# Shaping a minibinder for an Acidobacteriota phosphatase-domain protein

The target is a tyrosine specific protein phosphatases domain-containing protein from an Acidobacteriota bacterium: MDLIQVDDMGLLYISPAIDRWEVVEERGIDVIIDLDGNIDTCIPNLPDHCVYVYFPIYDEQLPNQDRLDAVASLGAQLVRTGHRVLSHCGMGYNRSALMAGLILHKLGMSGESAIERLRERRPGALFNDIFAEHLRLLRPVTADVLDVRATGFVPSAGL

We start from this 89-residue minibinder: DFDDFDDDDFDFDDFEAFREALEKLKEAFGDDFFFFKNPNGNLFFFDSDFSNPDNRREFRRDFERMAEMFARFFPGYHPYRRMRRRRRQ

Here is the predicted structure of the unmutated complex.
């Protein structure tokens, strides 16, 4: 399976559906955000203290935006505290990238920079125009609310 | 009753660091999500959409089967716990 690092610090990843659990374990991933709508059969083999978030969404329209934002906020805080977070879906192009883009934005990237990063790291990411536009329209995050150890980016003031 | 959270039951390294994220989850999901912790210390958060009657029955059955699988692999596992509203006497 394609396990793609999308941040600078090695704390945030995207992938398609997990079919090789040993790859996830070898990368030291201890947080999984499953957006695919099938509960992963690998759950019994998770490392101790692993966090598993089951938030299935469709690869069509946006889900409830408050719920999407809440899951992304949990993911971002897990990254800030040093956890290695995997956002995955079925194919690994749209839903996983949407969540990772929201997390990157909460960590200090502009929405446009997050889109560019995701597409650079996984060619073809965000071919769902609704998801890409949602990320593009995100409002800037102020620098004084960010811990940047996870991304390596200087926070944007959003001016 | 959010004061019913035991530090052993909610095992982030720094619970205060996650308070805002957890409050946002509670506000956005209400009673439509829950979490549980297995004996290995894994923490699980699940969206359970019970607002759609067609999805509610099928999803509950599938989730209950998953929780039974966990109980067989992890002795002492509780099938699930939910964030509970404050109980009134």
């Amino acid at each position: 399976m394609d396990l793609i690092q999308v941040d600078d610090m090695g704390l945030l990843y995207i992938s398609p559906a997990i079919d090789r659990w040993e790859v996830v374990e070898e990368r030291g991933i201890d947080v999984i955000i499953d957006l695919d709508g099938n509960i992963d059969t690998c759950i019994p083999n998770l490392p101790d203290h692993c966090v598993y978030v089951y938030f299935p969404i469709y690869d069509e329209q946006l889900p409830n935006q408050d719920r999407l934002d809440a899951v992304a906020s949990l993911g971002a805080q897990l990254v800030r505290t040093g956890h290695r977070v995997l956002s995955h879906c079925g194919m690994g192009y749209n839903r996983s990238a949407l969540m990772a883009g929201l997390i990157l934005h909460k960590l200090g990237m502009s929405g446009e920079s997050a889109i560019e990063r995701l597409r650079e790291r996984r060619p073809g990411a965000l071919f769902n125009d609704i998801f890409a536009e949602h990320l593009r329209l995100l409002r800037p995050v102020t620098a004084d609310v960010l811990d940047v150890r996870a991304t390596g980016f200087v926070p944007s003031a959003g001016l | 009753d959010f004061d019913d959270f035991d530090d052993d039951d909610f095992d982030f390294d720094d619970f205060e660091a996650f308070r805002e994220a957890l409050e946002k989850l509670k506000e956005a999901f209400g009673d439509d999500f829950f979490f549980f912790k297995n004996p290995n210390g894994n923490l699980f958060f699940f969206d359970s959409d019970f607002s759609n009657p067609d999805n509610r029955r099928e999803f509950r059955r599938d989730f209950e089967r998953m929780a039974e699988m966990f109980a067989r692999f992890f002795p002492g596992y509780h099938p699930y716990r939910r964030m509970r509203r404050r109980r009134r006497q």

The site on the target includes a strand from Cys50 to Tyr54, its neighbouring loops, a hydrophobic patch around Ile39, Ile43 and Pro44, and a helix bearing Arg67, Val71 and Leu74. All structures and binding outcomes here are computed, and none is measured.

Each design modifies the best one so far, which we call the working design. From here on, residues belong to the binder unless assigned to the target.

## F12Y+F29M+F46Y+F59M

Does the F12Y+F29M+F46Y+F59M variant hold the target as well as before? No, it is predicted to hold far less well, and we keep the starting design.

Originally, Phe12 rests on target Leu78, Phe29 on target Phe55, Arg67 and Val71, and Phe59 on target Tyr54, which Phe46 grazes. The variant cannot be placed reliably. Disturbed aromatic packing is plausible, but no single substitution can be blamed.

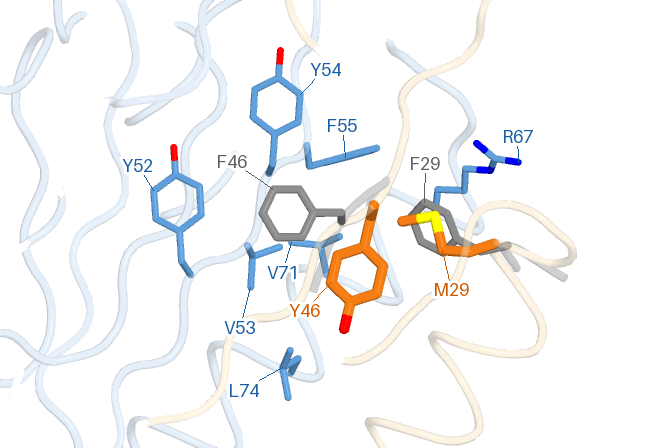
F46Y and F29M near target Tyr54, Phe55, Arg67 and Val71, with old side chains gray, new ones orange and target residues blue. The close-ups each come from a single predicted structure, whose polar contacts are dashed; the text follows the consensus of the predictions, so the two can differ.

## L43Y+M69S

If we introduce L43Y+M69S, should the binder improve? No, expect no meaningful change, so the working design stands.

On the binder's strand, Leu43 only brushes target Tyr52, whereas the larger tyrosine lies against target Ile43 and Tyr52. Ser69 gives up methionine's faint contact with target Pro44. The two effects may cancel, or both may be small.

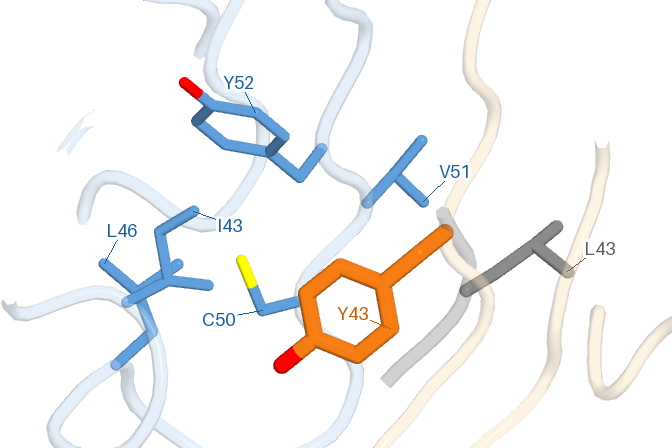
L43Y beside target Ile43 and Tyr52.

## A21L+F29N

Were the binder to carry A21L+F29N, how would it fare? Likely far worse than the working design, which we keep.

Both positions lie in the first helix, where Ala21 meets target Leu74 and Phe29 covers target Phe55 and Val71. No dependable bound arrangement emerges. Leucine may crowd a tight spot, or polar asparagine may be a poor replacement for the ring.

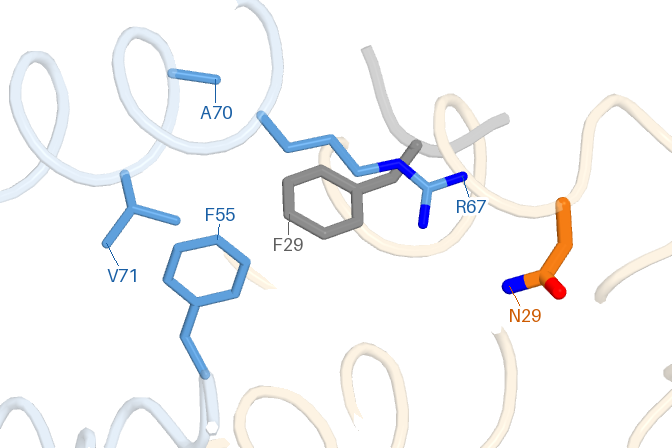
F29N, laid onto the earlier design's pose, near target Phe55, Arg67 and Val71.

## D9G+F45I

Which way does predicted affinity move with D9G+F45I? Upward, and both substitutions carry forward.

Phe45 scarcely reaches target Tyr52 and Tyr54. Ile45 forms backbone hydrogen bonds with both and packs against target Val53. Its branched side chain favors strand geometry, which may help the two strands pair. However, the binder also shifts, and loop residue Gly9 grazes target His49 where aspartate had no lasting contact, so the credit cannot be divided.

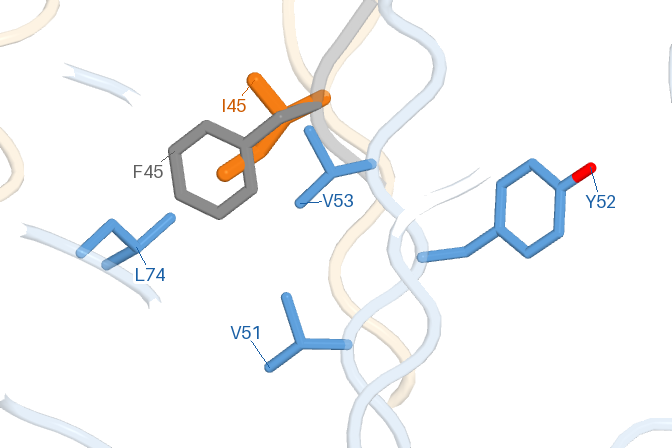
F45I near target Val51, Tyr52, Val53 and Leu74.

## N42S+F73W

Is complex formation favored or disfavored by N42S+F73W? Disfavored, in the prediction, and neither is kept.

On the strand, Asn42 touches target Leu46 and hydrogen-bonds to the backbone of target Cys50; the shorter serine bonds to that of target Pro47 instead. In the second helix, tryptophan trades Phe73's contact with target Pro44 for target Ile43. Either rearrangement could fit less well.

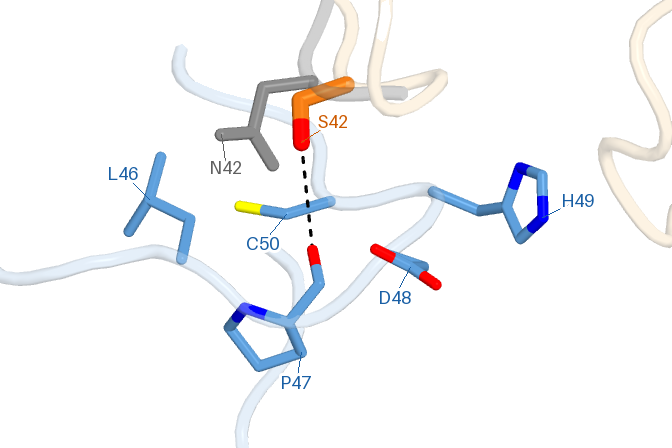
N42S beside target Leu46, Pro47 and Cys50.

## D14E+A28V+N42R+F74E

What would you expect D14E+A28V+N42R+F74E to do to binding? Probably weaken it greatly, so we discard the set.

Beforehand, Asp14 grazes target Thr81, Ala28 meets target Asp66 and Arg67, Asn42 bonds to target Cys50, and Phe74 covers target Ile43 and Pro44. The variant has no trustworthy placement. Putting glutamate against that last, hydrophobic patch is one possible cause.

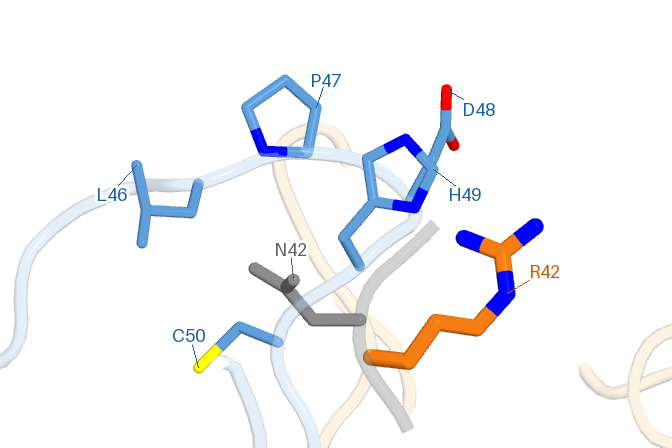
N42R near target Leu46, Asp48 and Cys50.

## F18D+A21K

Does the binder hold on as well with F18D+A21K? No, its predicted hold is much weaker, and the pair is dropped.

Phe18 and Ala21 both lie against target Leu74, with Phe18 also reaching target Leu78. The new contacts are uncertain, but burying charges against leucines would cost them their water with little in return.

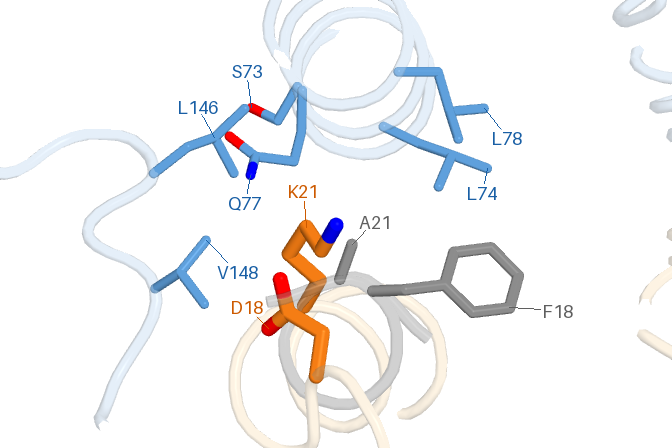
A21K and F18D near target Leu74, Gln77 and Leu78.

## L22F+F46E

Should we expect improvement from L22F+F46E? No, expect a steep decline; the working design stays.

Phe22 loses leucine's slight touch on target Leu74. Phe46 spans target Ile39 and Tyr54, while glutamate keeps only the tyrosine. The binder shifts, and Leu43 loses its backbone pairing with target Cys50, suggesting that hydrophobic packing helps seat the strand.

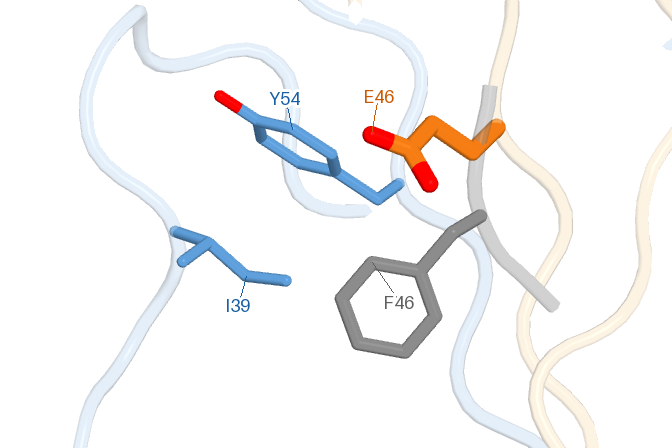
F46E beside target Ile39 and Tyr54.

## D47A+E58F

How would a binder carrying D47A+E58F fare? Likely better, and it becomes the working design.

Ala47 keeps aspartate's backbone bond to target Tyr54 but loses its contact with target Phe55. In the second helix, Phe58 reaches target Tyr58, where glutamate had no steady partner. Removing charge from the strand, adding aromatic packing, or both may help.

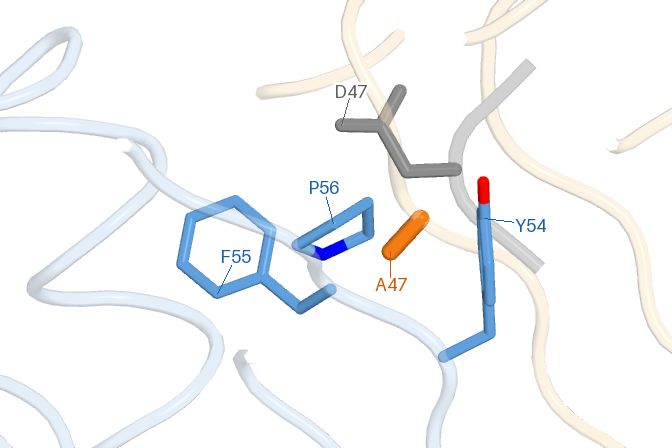
D47A beside target Tyr54, Phe55 and Pro56.

## L22M+F29I+S48Q+N55V

Where does computed affinity go with L22M+F29I+S48Q+N55V? Downward, so none carries forward.

Ile29 still touches target Arg67 but loses phenylalanine's reach to target Phe55 and Val71. Val55 cannot make asparagine's hydrogen bond to target Tyr58. These losses apparently outweigh anything gained as Gln48 moves from target Tyr54 to target Phe55 and Pro56, and Met22 brushes target Leu74.

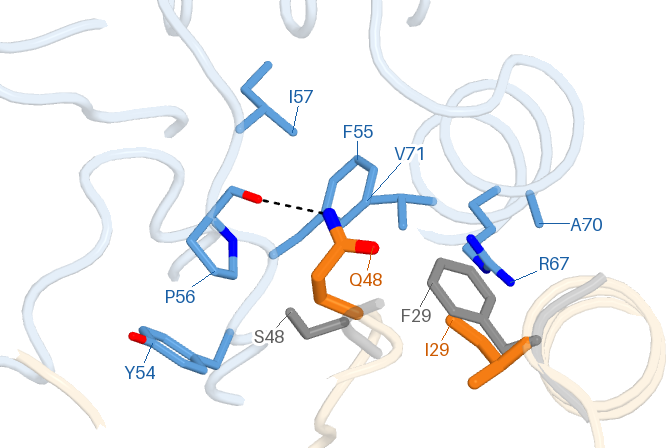
S48Q and F29I near target Phe55, Pro56, Arg67 and Val71.

## A28V+N40T+N42R+P53A

Does A28V+N40T+N42R+P53A favor or disfavor the complex? It is predicted to favor it, and all four enter the working design.

Val28 adds packing against target Asp66. Thr40 gains a hydrogen bond to target Asp48, and Arg42 forms a salt bridge with it while giving up asparagine's bonds to target His49 and Cys50. Position 53 has no steady contact either way. A28V and N42R also appeared in a much poorer design, a reminder that a group's outcome need not describe each member.

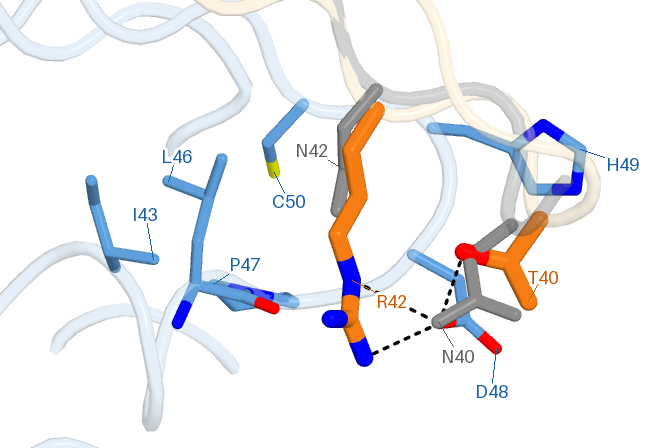
N42R and N40T near target Leu46, Asp48 and His49.

## R42N+F58E

What, if anything, should R42N+F58E do to binding strength? Probably strengthen it, and both reversions are kept.

Asn42 exchanges the salt bridge for hydrogen bonds to the backbone of target Pro47, His49 and Cys50, so a compact amide may suit this loop better. Glu58 loses the packing on target Tyr58, while Asp49 gains contacts with target Pro63 and Asn64. The ring at position 58 appears dispensable.

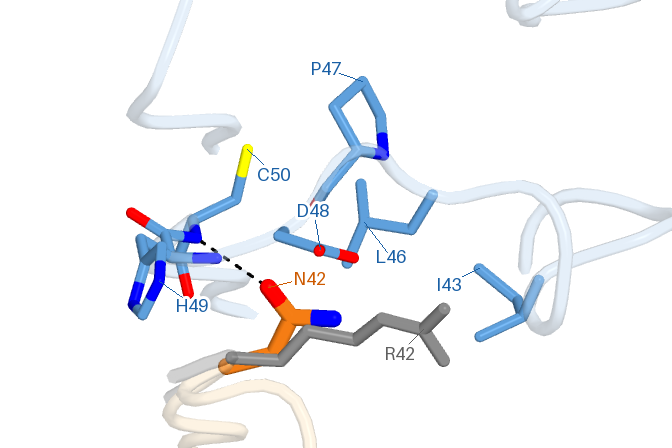
R42N beside target Pro47, Asp48, His49 and Cys50.

## A21E+A47S+S48L+M66K

Does the A21E+A47S+S48L+M66K variant hold on just as well? No, it is modelled as holding less well, and we set it aside.

Glu21 extends beyond target Leu74 to target Ser73 and Gln77. Ser47 preserves strand pairing, and Leu48 swaps a backbone bond to target Arg67 for packing on target Tyr54 and Pro56. Lys66 gains a salt bridge to target Asp34 but brings charge to methionine's place against target Ile39 and Ile43. Partly burying charges may cost more than the new contacts repay.

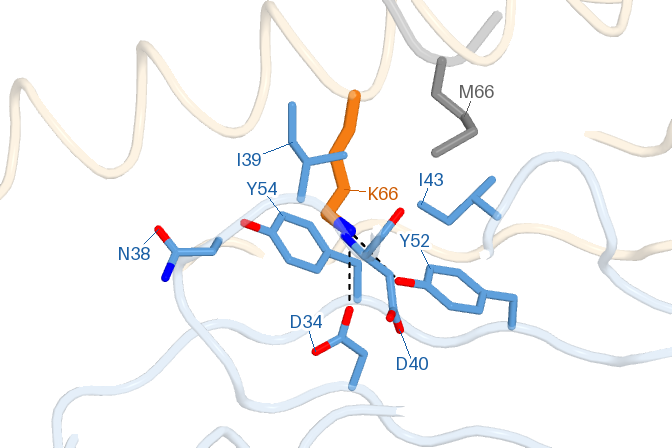
M66K near target Asp34, Ile39, Ile43 and Tyr52.

## G41L+D49W

If we introduce G41L+D49W, should the binder improve? No, expect a large decline; neither is kept.

Tryptophan abandons Asp49's salt bridge to target Arg67 and hydrogen bond to target Asn64, settling on target Pro56, Ile57 and Tyr58. Leu41 presses on target Cys50, which glycine only grazed. The binder shifts and Leu43 loses its backbone bond to that cysteine, so either bulky residue may be displacing the strand.

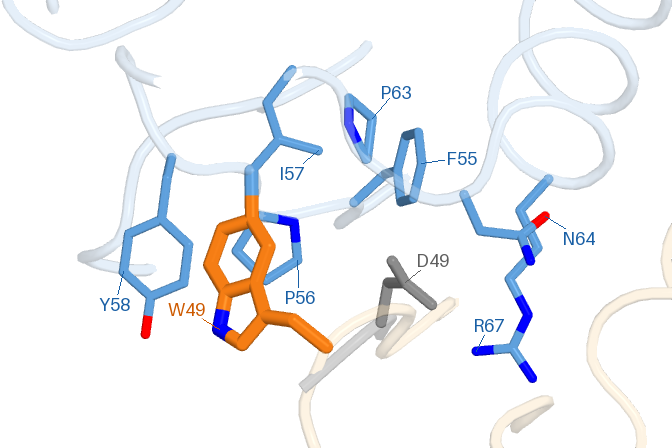
D49W among target Pro56, Tyr58, Asn64 and Arg67.

## F10M+N42R

Were the binder to carry F10M+N42R, how would it compare? Likely far worse, leaving the working design unchanged.

Neither side chain at loop position 10 steadily contacts the target. Arg42 regains the salt bridge to target Asp48 but loses asparagine's bonds to target His49 and Cys50, and Thr40 loses its backbone pairing. Those bonds may matter, but since arginine once featured in an improved design, the contacts do not fully explain so large a drop.

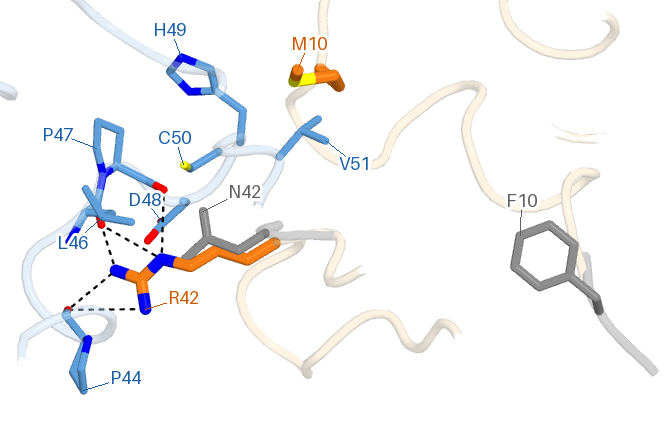
N42R and F10M, with target Leu46, Asp48, His49 and Cys50.

## What the target wants from a binder

The best design comes from the R42N+F58E step. It differs from the start by D9G+A28V+N40T+F45I+D47A+P53A and is predicted to be far better, with a confidently modelled interface: DFDDFDDDGFDFDDFEAFREALEKLKEVFGDDFFFFKNPTGNLFIFASDFSNADNRREFRRDFERMAEMFARFFPGYHPYRRMRRRRRQ

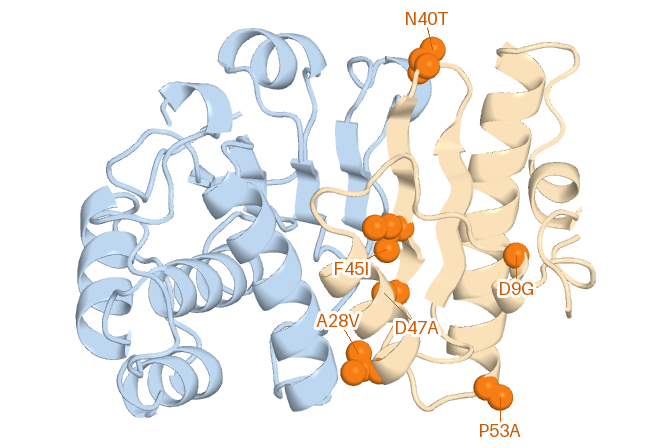
The final complex, with the target pale blue, the binder pale orange and side chains that differ from the start as orange spheres.

The predictions favor a binder that extends the target's sheet, pairing backbone at positions 40, 43, 45 and 47 with target His49 through Tyr54. Because substitutions always came in groups, side-chain preferences are inferences: branched isoleucine at 45, hydrophobic phenylalanine at 46, small alanine at 47, and asparagine at 42 to bond with the target's backbone.

Around that strand, they favor nonpolar Phe18, Ala21, Leu25 and Phe29 against the target's helix, Met66, Phe70 and Phe73 over its hydrophobic patch, and Asp49 beside target Arg67. They argue against charge on the hydrophobic contacts, against replacing the ring at 29, and against adding bulk at 41 and 49 together.